# Binder mutations against a Streptosporangiaceae WxL domain

The target is a WxL domain-containing protein from Streptosporangiaceae, possibly a single domain of it, and the binder is an 89-residue minibinder.

Target sequence: MTLTELTSSFTLTGVPRDVVTTAAPVTMRVTTNNFAGYTVTVQPTTPNLLPSIAGSTDVIPASLLEVSGPAQVGTFTPLNPGTPVVVDTKPSASASTGDVIANNYRITIPFVRPDIYRGTLNYIATTL

Starting binder: GKNQDIEIQPPVARVKGIKSDEDARKAALRAVRKQFPDAEDLRLSSSSKDEWVFRLELDEVRDVVVTIQRKGDEFLVIIAVEPREDDDN

Computed backbone of the complex, before any changes:
Amino acid sequence: MTLTELTSSFTLTGVPRDVVTTAAPVTMRVTTNNFAGYTVTVQPTTPNLLPSIAGSTDVIPASLLEVSGPAQVGTFTPLNPGTPVVVDTKPSASASTGDVIANNYRITIPFVRPDIYRGTLNYIATTL
Amino acid sequence: GKNQDIEIQPPVARVKGIKSDEDARKAALRAVRKQFPDAEDLRLSSSSKDEWVFRLELDEVRDVVVTIQRKGDEFLVIIAVEPREDDDN
Repeated sequence: MTLTELTSSFTLTGVPRDVVTTAAPVTMRVTTNNFAGYTVTVQPTTPNLLPSIAGSTDVIPASLLEVSGPAQVGTFTPLNPGTPVVVDTKPSASASTGDVIANNYRITIPFVRPDIYRGTLNYIATTL
Repeated sequence: GKNQDIEIQPPVARVKGIKSDEDARKAALRAVRKQFPDAEDLRLSSSSKDEWVFRLELDEVRDVVVTIQRKGDEFLVIIAVEPREDDDN
């Protein structure tokens, strides 16, 4: 089981109240010969995205960020720091060259100070 | 697991008609003065047709960074605080 070729970063830019979505999907590749299949989850590593400007106490809750992967079937699901969101499940092994999984991310920009708010998402592939 | 970095960038401004380093500098200075009213000396750190980056020393180890990025037919002005740029570039 391997998870490879994960897009290393993405950025969403907008003023407060804008609904912004990734222009290009985040992609990754899952390779496994486990015939029972696999699942892929995503989870923020911290509850908040943190500002860069000293003295700012504004944060963006990571749960405002939403994901749409294959398991979402065209909808968006809020991320959850306490519970990984399943973005894909397949009841069989991957293709021999691996399966490419694409996620899009969306946020409604909250009313926070202009800054760059940073965080990290963790992706886990698990055999079934 | 595998880690992915994310940034959410609510800009301070959207502007049109930036065609030169000087246009960009004026927009950056206007934006930075909203939070740092005494700002005068923005240093151009990099430029391209799609992006300008200006820096103002905040303290011994940090800069205020103003980035102007093309987004379609307009430019987004983004302000942040970052570690001071390494001088060996």

The binder's first strand lies between two target strands, forming backbone hydrogen bonds with S8, F10, L12 and G14 on one side and Y117, G119, L121 and Y123 on the other. Along it, binder I6 and I8 pack into a hydrophobic groove that includes target F10, L12, L49, I60, I107 and L121. The binder's sixth strand rests against target S52, I53 and I116.

All structures and outcomes here are computed predictions, untested by experiment. Each trial mutates the working design, meaning the best binder so far, and is compared with it.

## Trial 1: N3F

Binder N3, in the first strand, packs against target T120 and hydrogen-bonds to N122. With phenylalanine here, predicted binding is weaker, and the mutation is dropped. The variant cannot be placed reliably on the target, so its contacts are unknown. A likely cost is the bond to N122, which a phenyl ring cannot make.

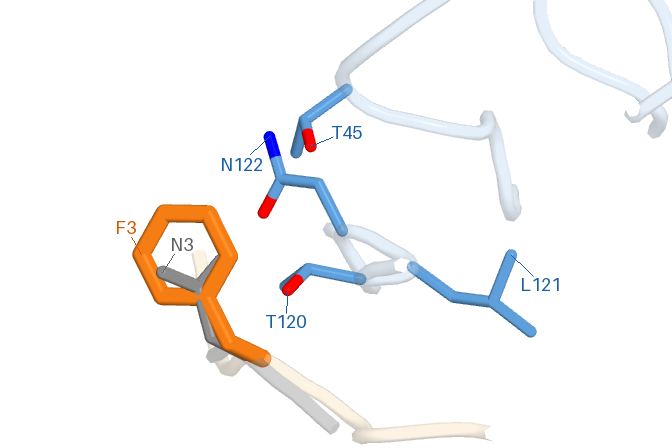
Binder N3F beside target T120, L121 and N122, with the old side chain in gray, the new one in orange and target residues in blue. In every panel, a dashed line is a polar contact in that particular model; the text follows the consensus of the predictions, so the two can differ.

## Trial 2: D5Q

Binder D5 pairs with target S8 and F10 through its backbone. Swapping it for the longer, neutral glutamine leaves predicted affinity about level, and D5 stays. The variant's position on the target is uncertain, so this only tentatively suggests that the charge is dispensable.

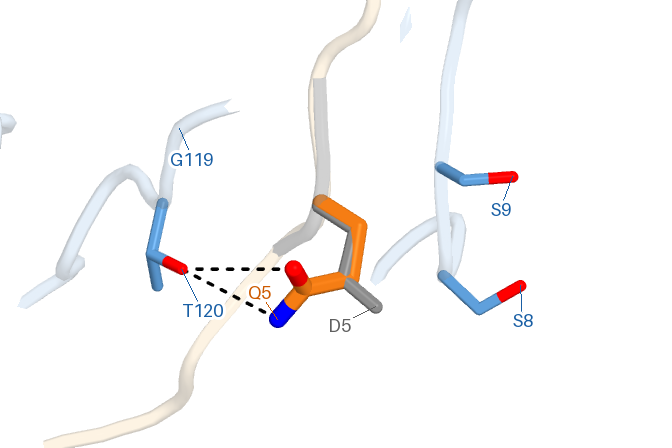
Binder D5Q with target S8, S9, G119 and T120.

## Trial 3: E7D

Binder E7 makes backbone bonds to target F10 and L12, packs against I116 and R118, and forms a salt bridge with R118. Shortening it to aspartate makes little difference to predicted binding, so E7 remains. D7 keeps the backbone bonds, the salt bridge and the I116 contact, while trading packing on R118 for T11. Binder I6 also loses touch with target L49. Either acid appears long enough to reach the arginine.

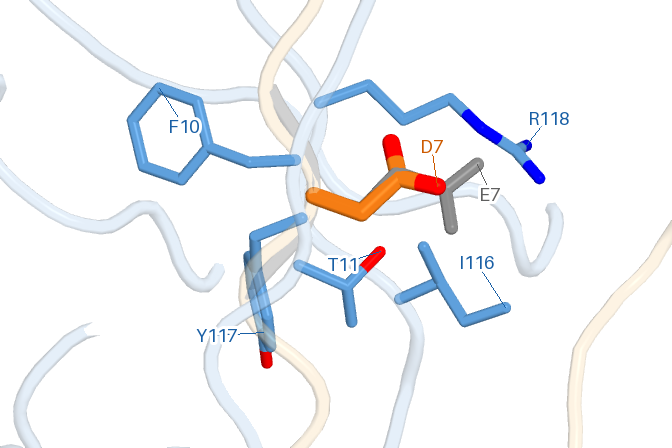
Binder E7D among target F10, T11, I116, Y117 and R118.

## Trial 4: I79L

Binder I79, in the sixth strand, only grazes target I53, D115 and I116. Leucine comes out about even in the prediction and is not adopted. It does pack against I53, but reshaping a hydrophobic side chain of the same size seems to add little here.

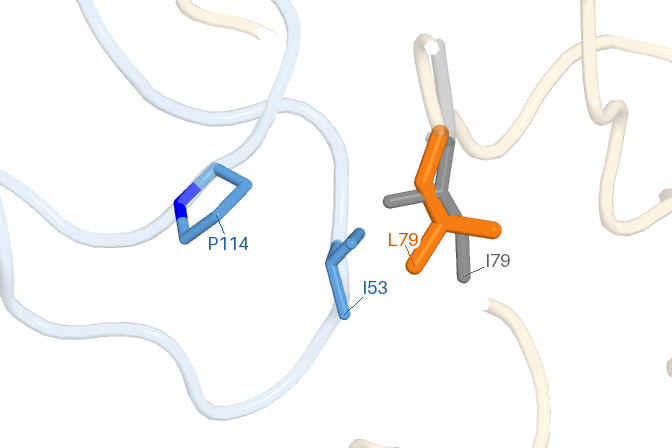
Binder I79L near target I53 and P114.

## Trial 5: D5N

This mutation replaces binder D5, whose backbone pairs with target S8 and F10, with its neutral counterpart. Predicted affinity holds steady, and the working design is unchanged. N5 keeps both backbone pairings. Together with D5Q, this suggests that the position contributes mainly through its main chain.

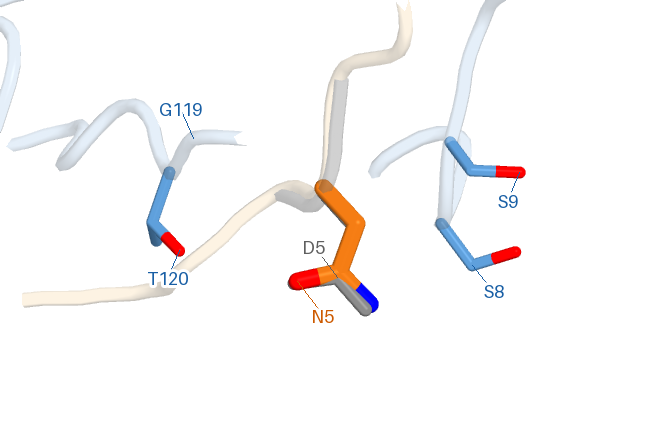
Binder D5N with target S8, S9, G119 and T120.

## Trial 6: G1Y

G1, at the binder's N-terminus, brushes target N122, Y123 and I124. Tyrosine here is predicted to diminish binding, so glycine stays. No dependable pose emerges for the variant. A large ring may crowd the end of the paired strands, but there are no contacts to confirm that.

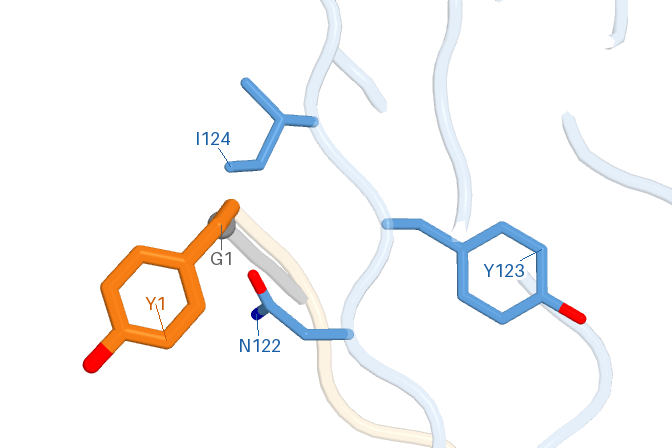
Binder G1Y next to target N122, Y123 and I124.

## Trial 7: A80Y

Binder A80, in the sixth strand, packs against target I116. The tyrosine variant comes out ahead in the prediction, and A80Y enters the working design. Y80 has the same partner, and its ring probably covers more of that hydrophobic side chain than a methyl group can. The predicted gain comes despite the loss of a salt bridge between binder R14 and target D18.

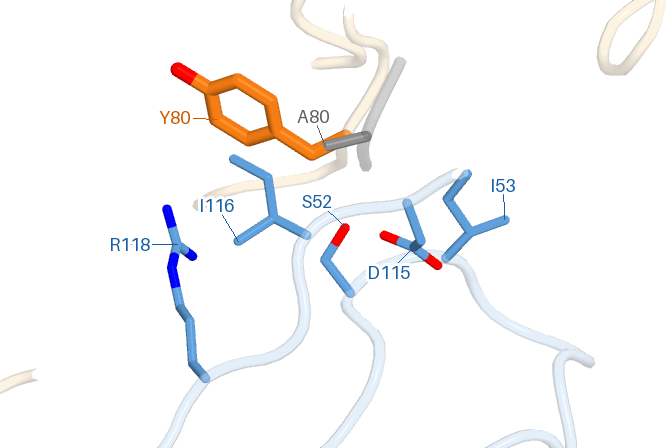
Binder A80Y with target S52, I53, D115, I116 and R118.

## Trial 8: Q35R

Binder Q35, in the first helix, makes only glancing contact with target I53, R113 and P114. With arginine in its place, predicted affinity rises, and Q35R is carried forward alongside A80Y. R35 packs against I53 and hydrogen-bonds to the backbone of P114. Its longer reach plausibly allows both contacts, which seem to outweigh having the like charge of target R113 nearby.

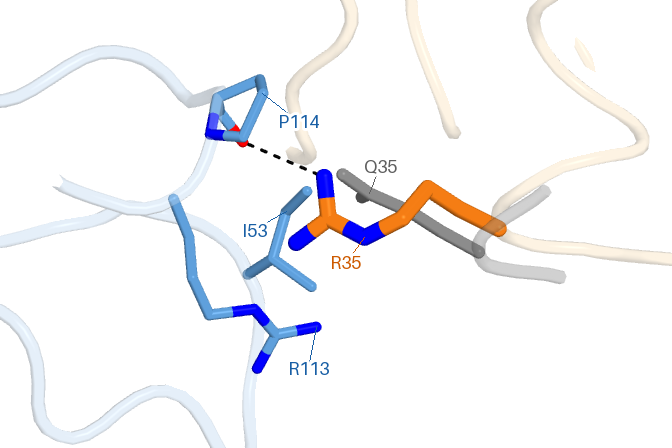
Binder Q35R near target I53, R113 and P114.

## Trial 9: K71E

Binder K71, in the fifth strand, lies just within reach of target T13, and glutamate reverses its charge. Predicted binding is much weaker, and the mutation is discarded. The variant has no trustworthy pose. So faint a contact with T13 does not explain a loss this large, though an effect on the binder's own fold or electrostatics is possible.

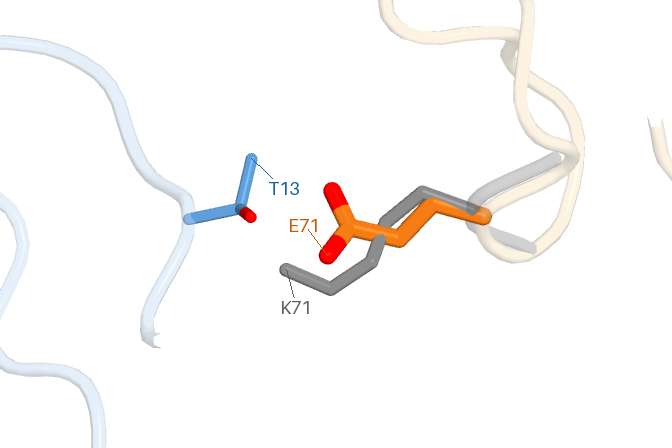
Binder K71E near target T13, with the variant laid onto the earlier design's pose.

## Trial 10: V81Y

Binder V81, in the sixth strand, packs against target I53 and hydrogen-bonds to S52 through its backbone. On changing it to tyrosine, predicted affinity falls sharply, so valine is retained. Y81 has no stable contact with the target. Elsewhere, binder I6 leaves target L49 and L121 for L65, and binder I78 picks up target T13. These shifts suggest that the larger residue is awkward to accommodate and, in this model, disturbs how the binder sits.

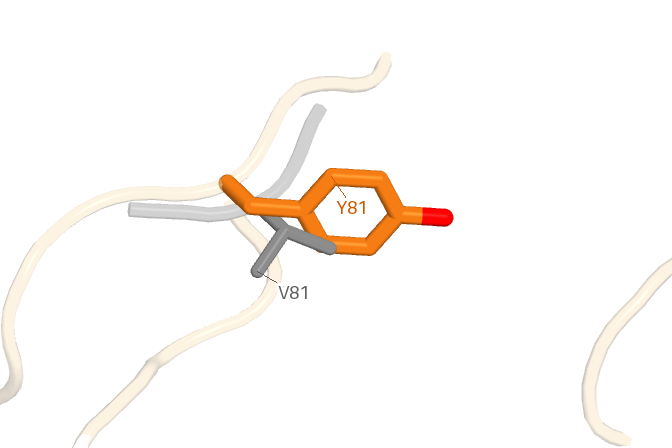
Binder V81Y, with the old binder laid onto the new pose and no target residue close enough to draw.

## Trial 11: P10I

Binder P10 ends the first strand, packing against target Y117 and making a backbone hydrogen bond with D115. Isoleucine is predicted to boost binding greatly, and P10I joins A80Y and Q35R in the working design. I10 keeps both contacts and adds packing against target I109 and P114, although binder I6 loses L49. The branched side chain probably fills a hydrophobic patch that proline only partly reaches. Isoleucine also favors strand geometry and has the backbone NH that proline lacks, which may help the pairing.

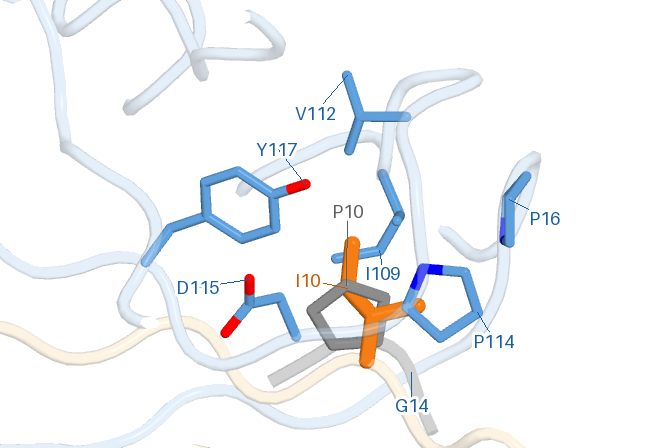
Binder P10I among target I109, V112, P114, D115 and Y117.

## Trial 12: E22A

Binder E22 sits in the first helix without a lasting target contact. Trimming it to alanine leaves predicted binding essentially unchanged, and the mutation is not kept. A22 makes no stable contact either, consistent with a position outside the interface.

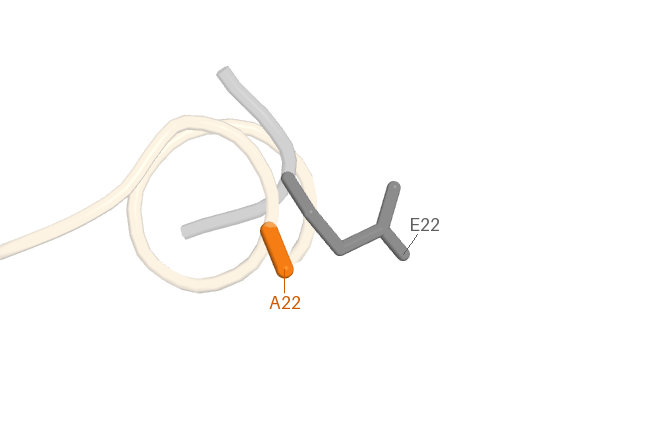
Binder E22A, with no target residue close enough to draw.

## Trial 13: Q9N

Binder Q9 packs against target T11, T13 and I116, pairs with the backbone of L12 and G14, and hydrogen-bonds to T13. Asparagine, one methylene shorter, comes out far behind in the prediction, so Q9 stays. N9 preserves the packing partners and backbone pairing but loses the hydrogen bond to T13. The amide likely needs glutamine's full length to reach it.

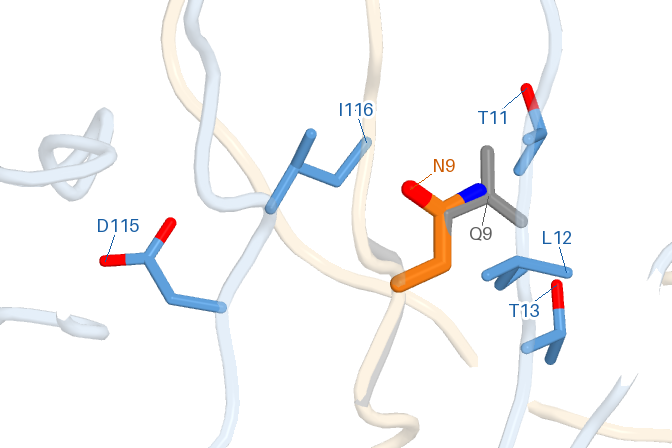
Binder Q9N with target T11, L12, T13, D115 and I116.

## Trial 14: K34R

Binder K34, in the first helix, has no regular partner on the target. Predicted affinity is much the same with arginine, and lysine remains. Unlike the neighboring R35 when it was introduced, R34 finds no stable contact, so the swap probably just exchanges one positive charge for another away from the site.

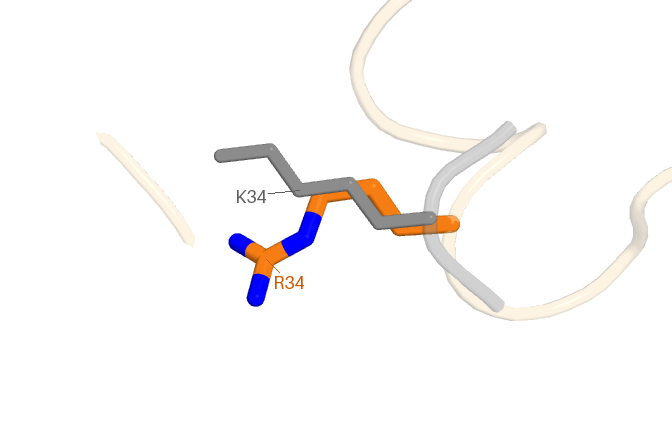
Binder K34R, with no target residue near enough to show.

## Trial 15: W52F

Binder W52 lies in the fourth strand and makes no persistent contact with the target. The phenylalanine variant roughly ties in the prediction, leaving the working design as it is. F52 also stays off the interface, and the binder appears to tolerate the smaller ring.

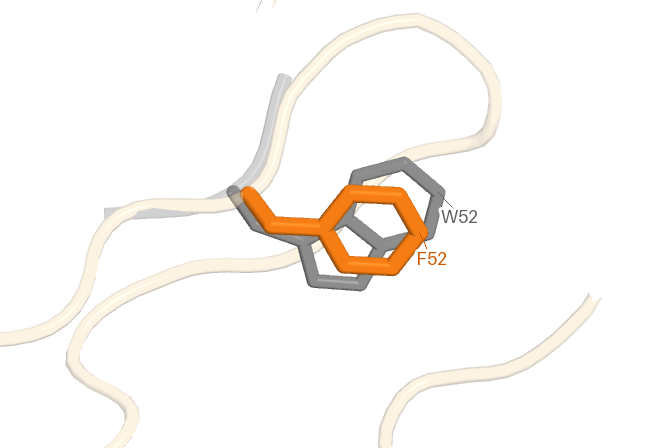
Binder W52F, with no target residue within drawing range.

## Trial 16: V81Y

The mutation from trial 10 is now made on a working design that includes P10I. Binder V81 still packs against target I53 and bonds to S52 through its backbone. Predicted affinity is lower, though by less than before, and V81 stays. This time Y81 keeps the backbone bond and packs against both S52 and I53, so lost contacts do not explain the result. Taken together, the two trials suggest that tyrosine's bulk or strand fit suits this spot less well than valine's.

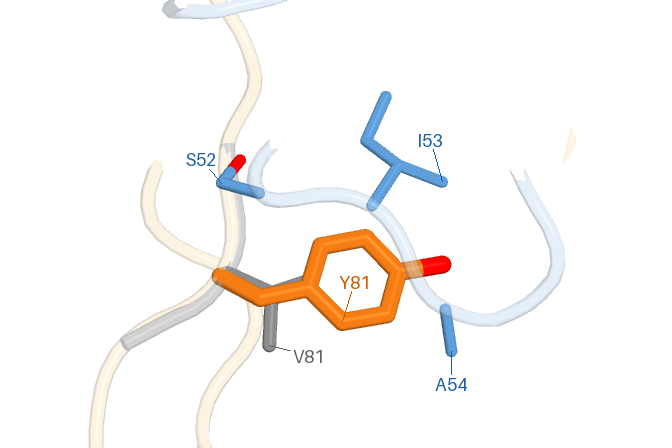
Binder V81Y beside target S52, I53 and A54.

## The final design

The best design is A80Y+Q35R+P10I. Its predicted binding is much stronger than that of the starting binder, and its interface is modelled with confidence.

Final binder: GKNQDIEIQIPVARVKGIKSDEDARKAALRAVRKRFPDAEDLRLSSSSKDEWVFRLELDEVRDVVVTIQRKGDEFLVIIYVEPREDDDN

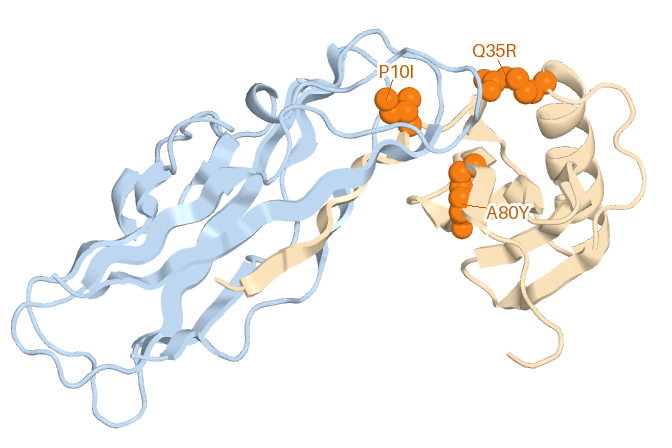
The whole final complex, with the target in pale blue, the binder in pale orange and the side chains that differ from the start as orange spheres.

## What this target wants from a binder

The predictions favor a binder strand, here residues 2 to 10, that pairs with target strands on both sides. Binder Q4, I6 and I8 occupy the groove, though none was varied. Isoleucine at position 10 extends the hydrophobic packing to target I109 and P114 and gives the largest predicted gain.

Among the strand's polar residues, the predictions favor glutamine at 9 to reach target T13 and asparagine at 3 to bond with N122. Either acid at 7 pairs with target R118, while position 5 accepts aspartate, asparagine and, less certainly, glutamine.

Beyond that strand, they favor tyrosine at 80 over target I116 and a compact valine at 81 against I53. Arginine at 35 also helps in the prediction, although its contacts are not among the stable ones in the final model. The mutations tried at 22, 34, 52 and 79 make little difference.

The changes to avoid, by these predictions, are shortening Q9, placing tyrosine at 81 or 1, placing phenylalanine at 3, and reversing the charge of K71. For the last three, the lack of a reliable pose leaves the cause open.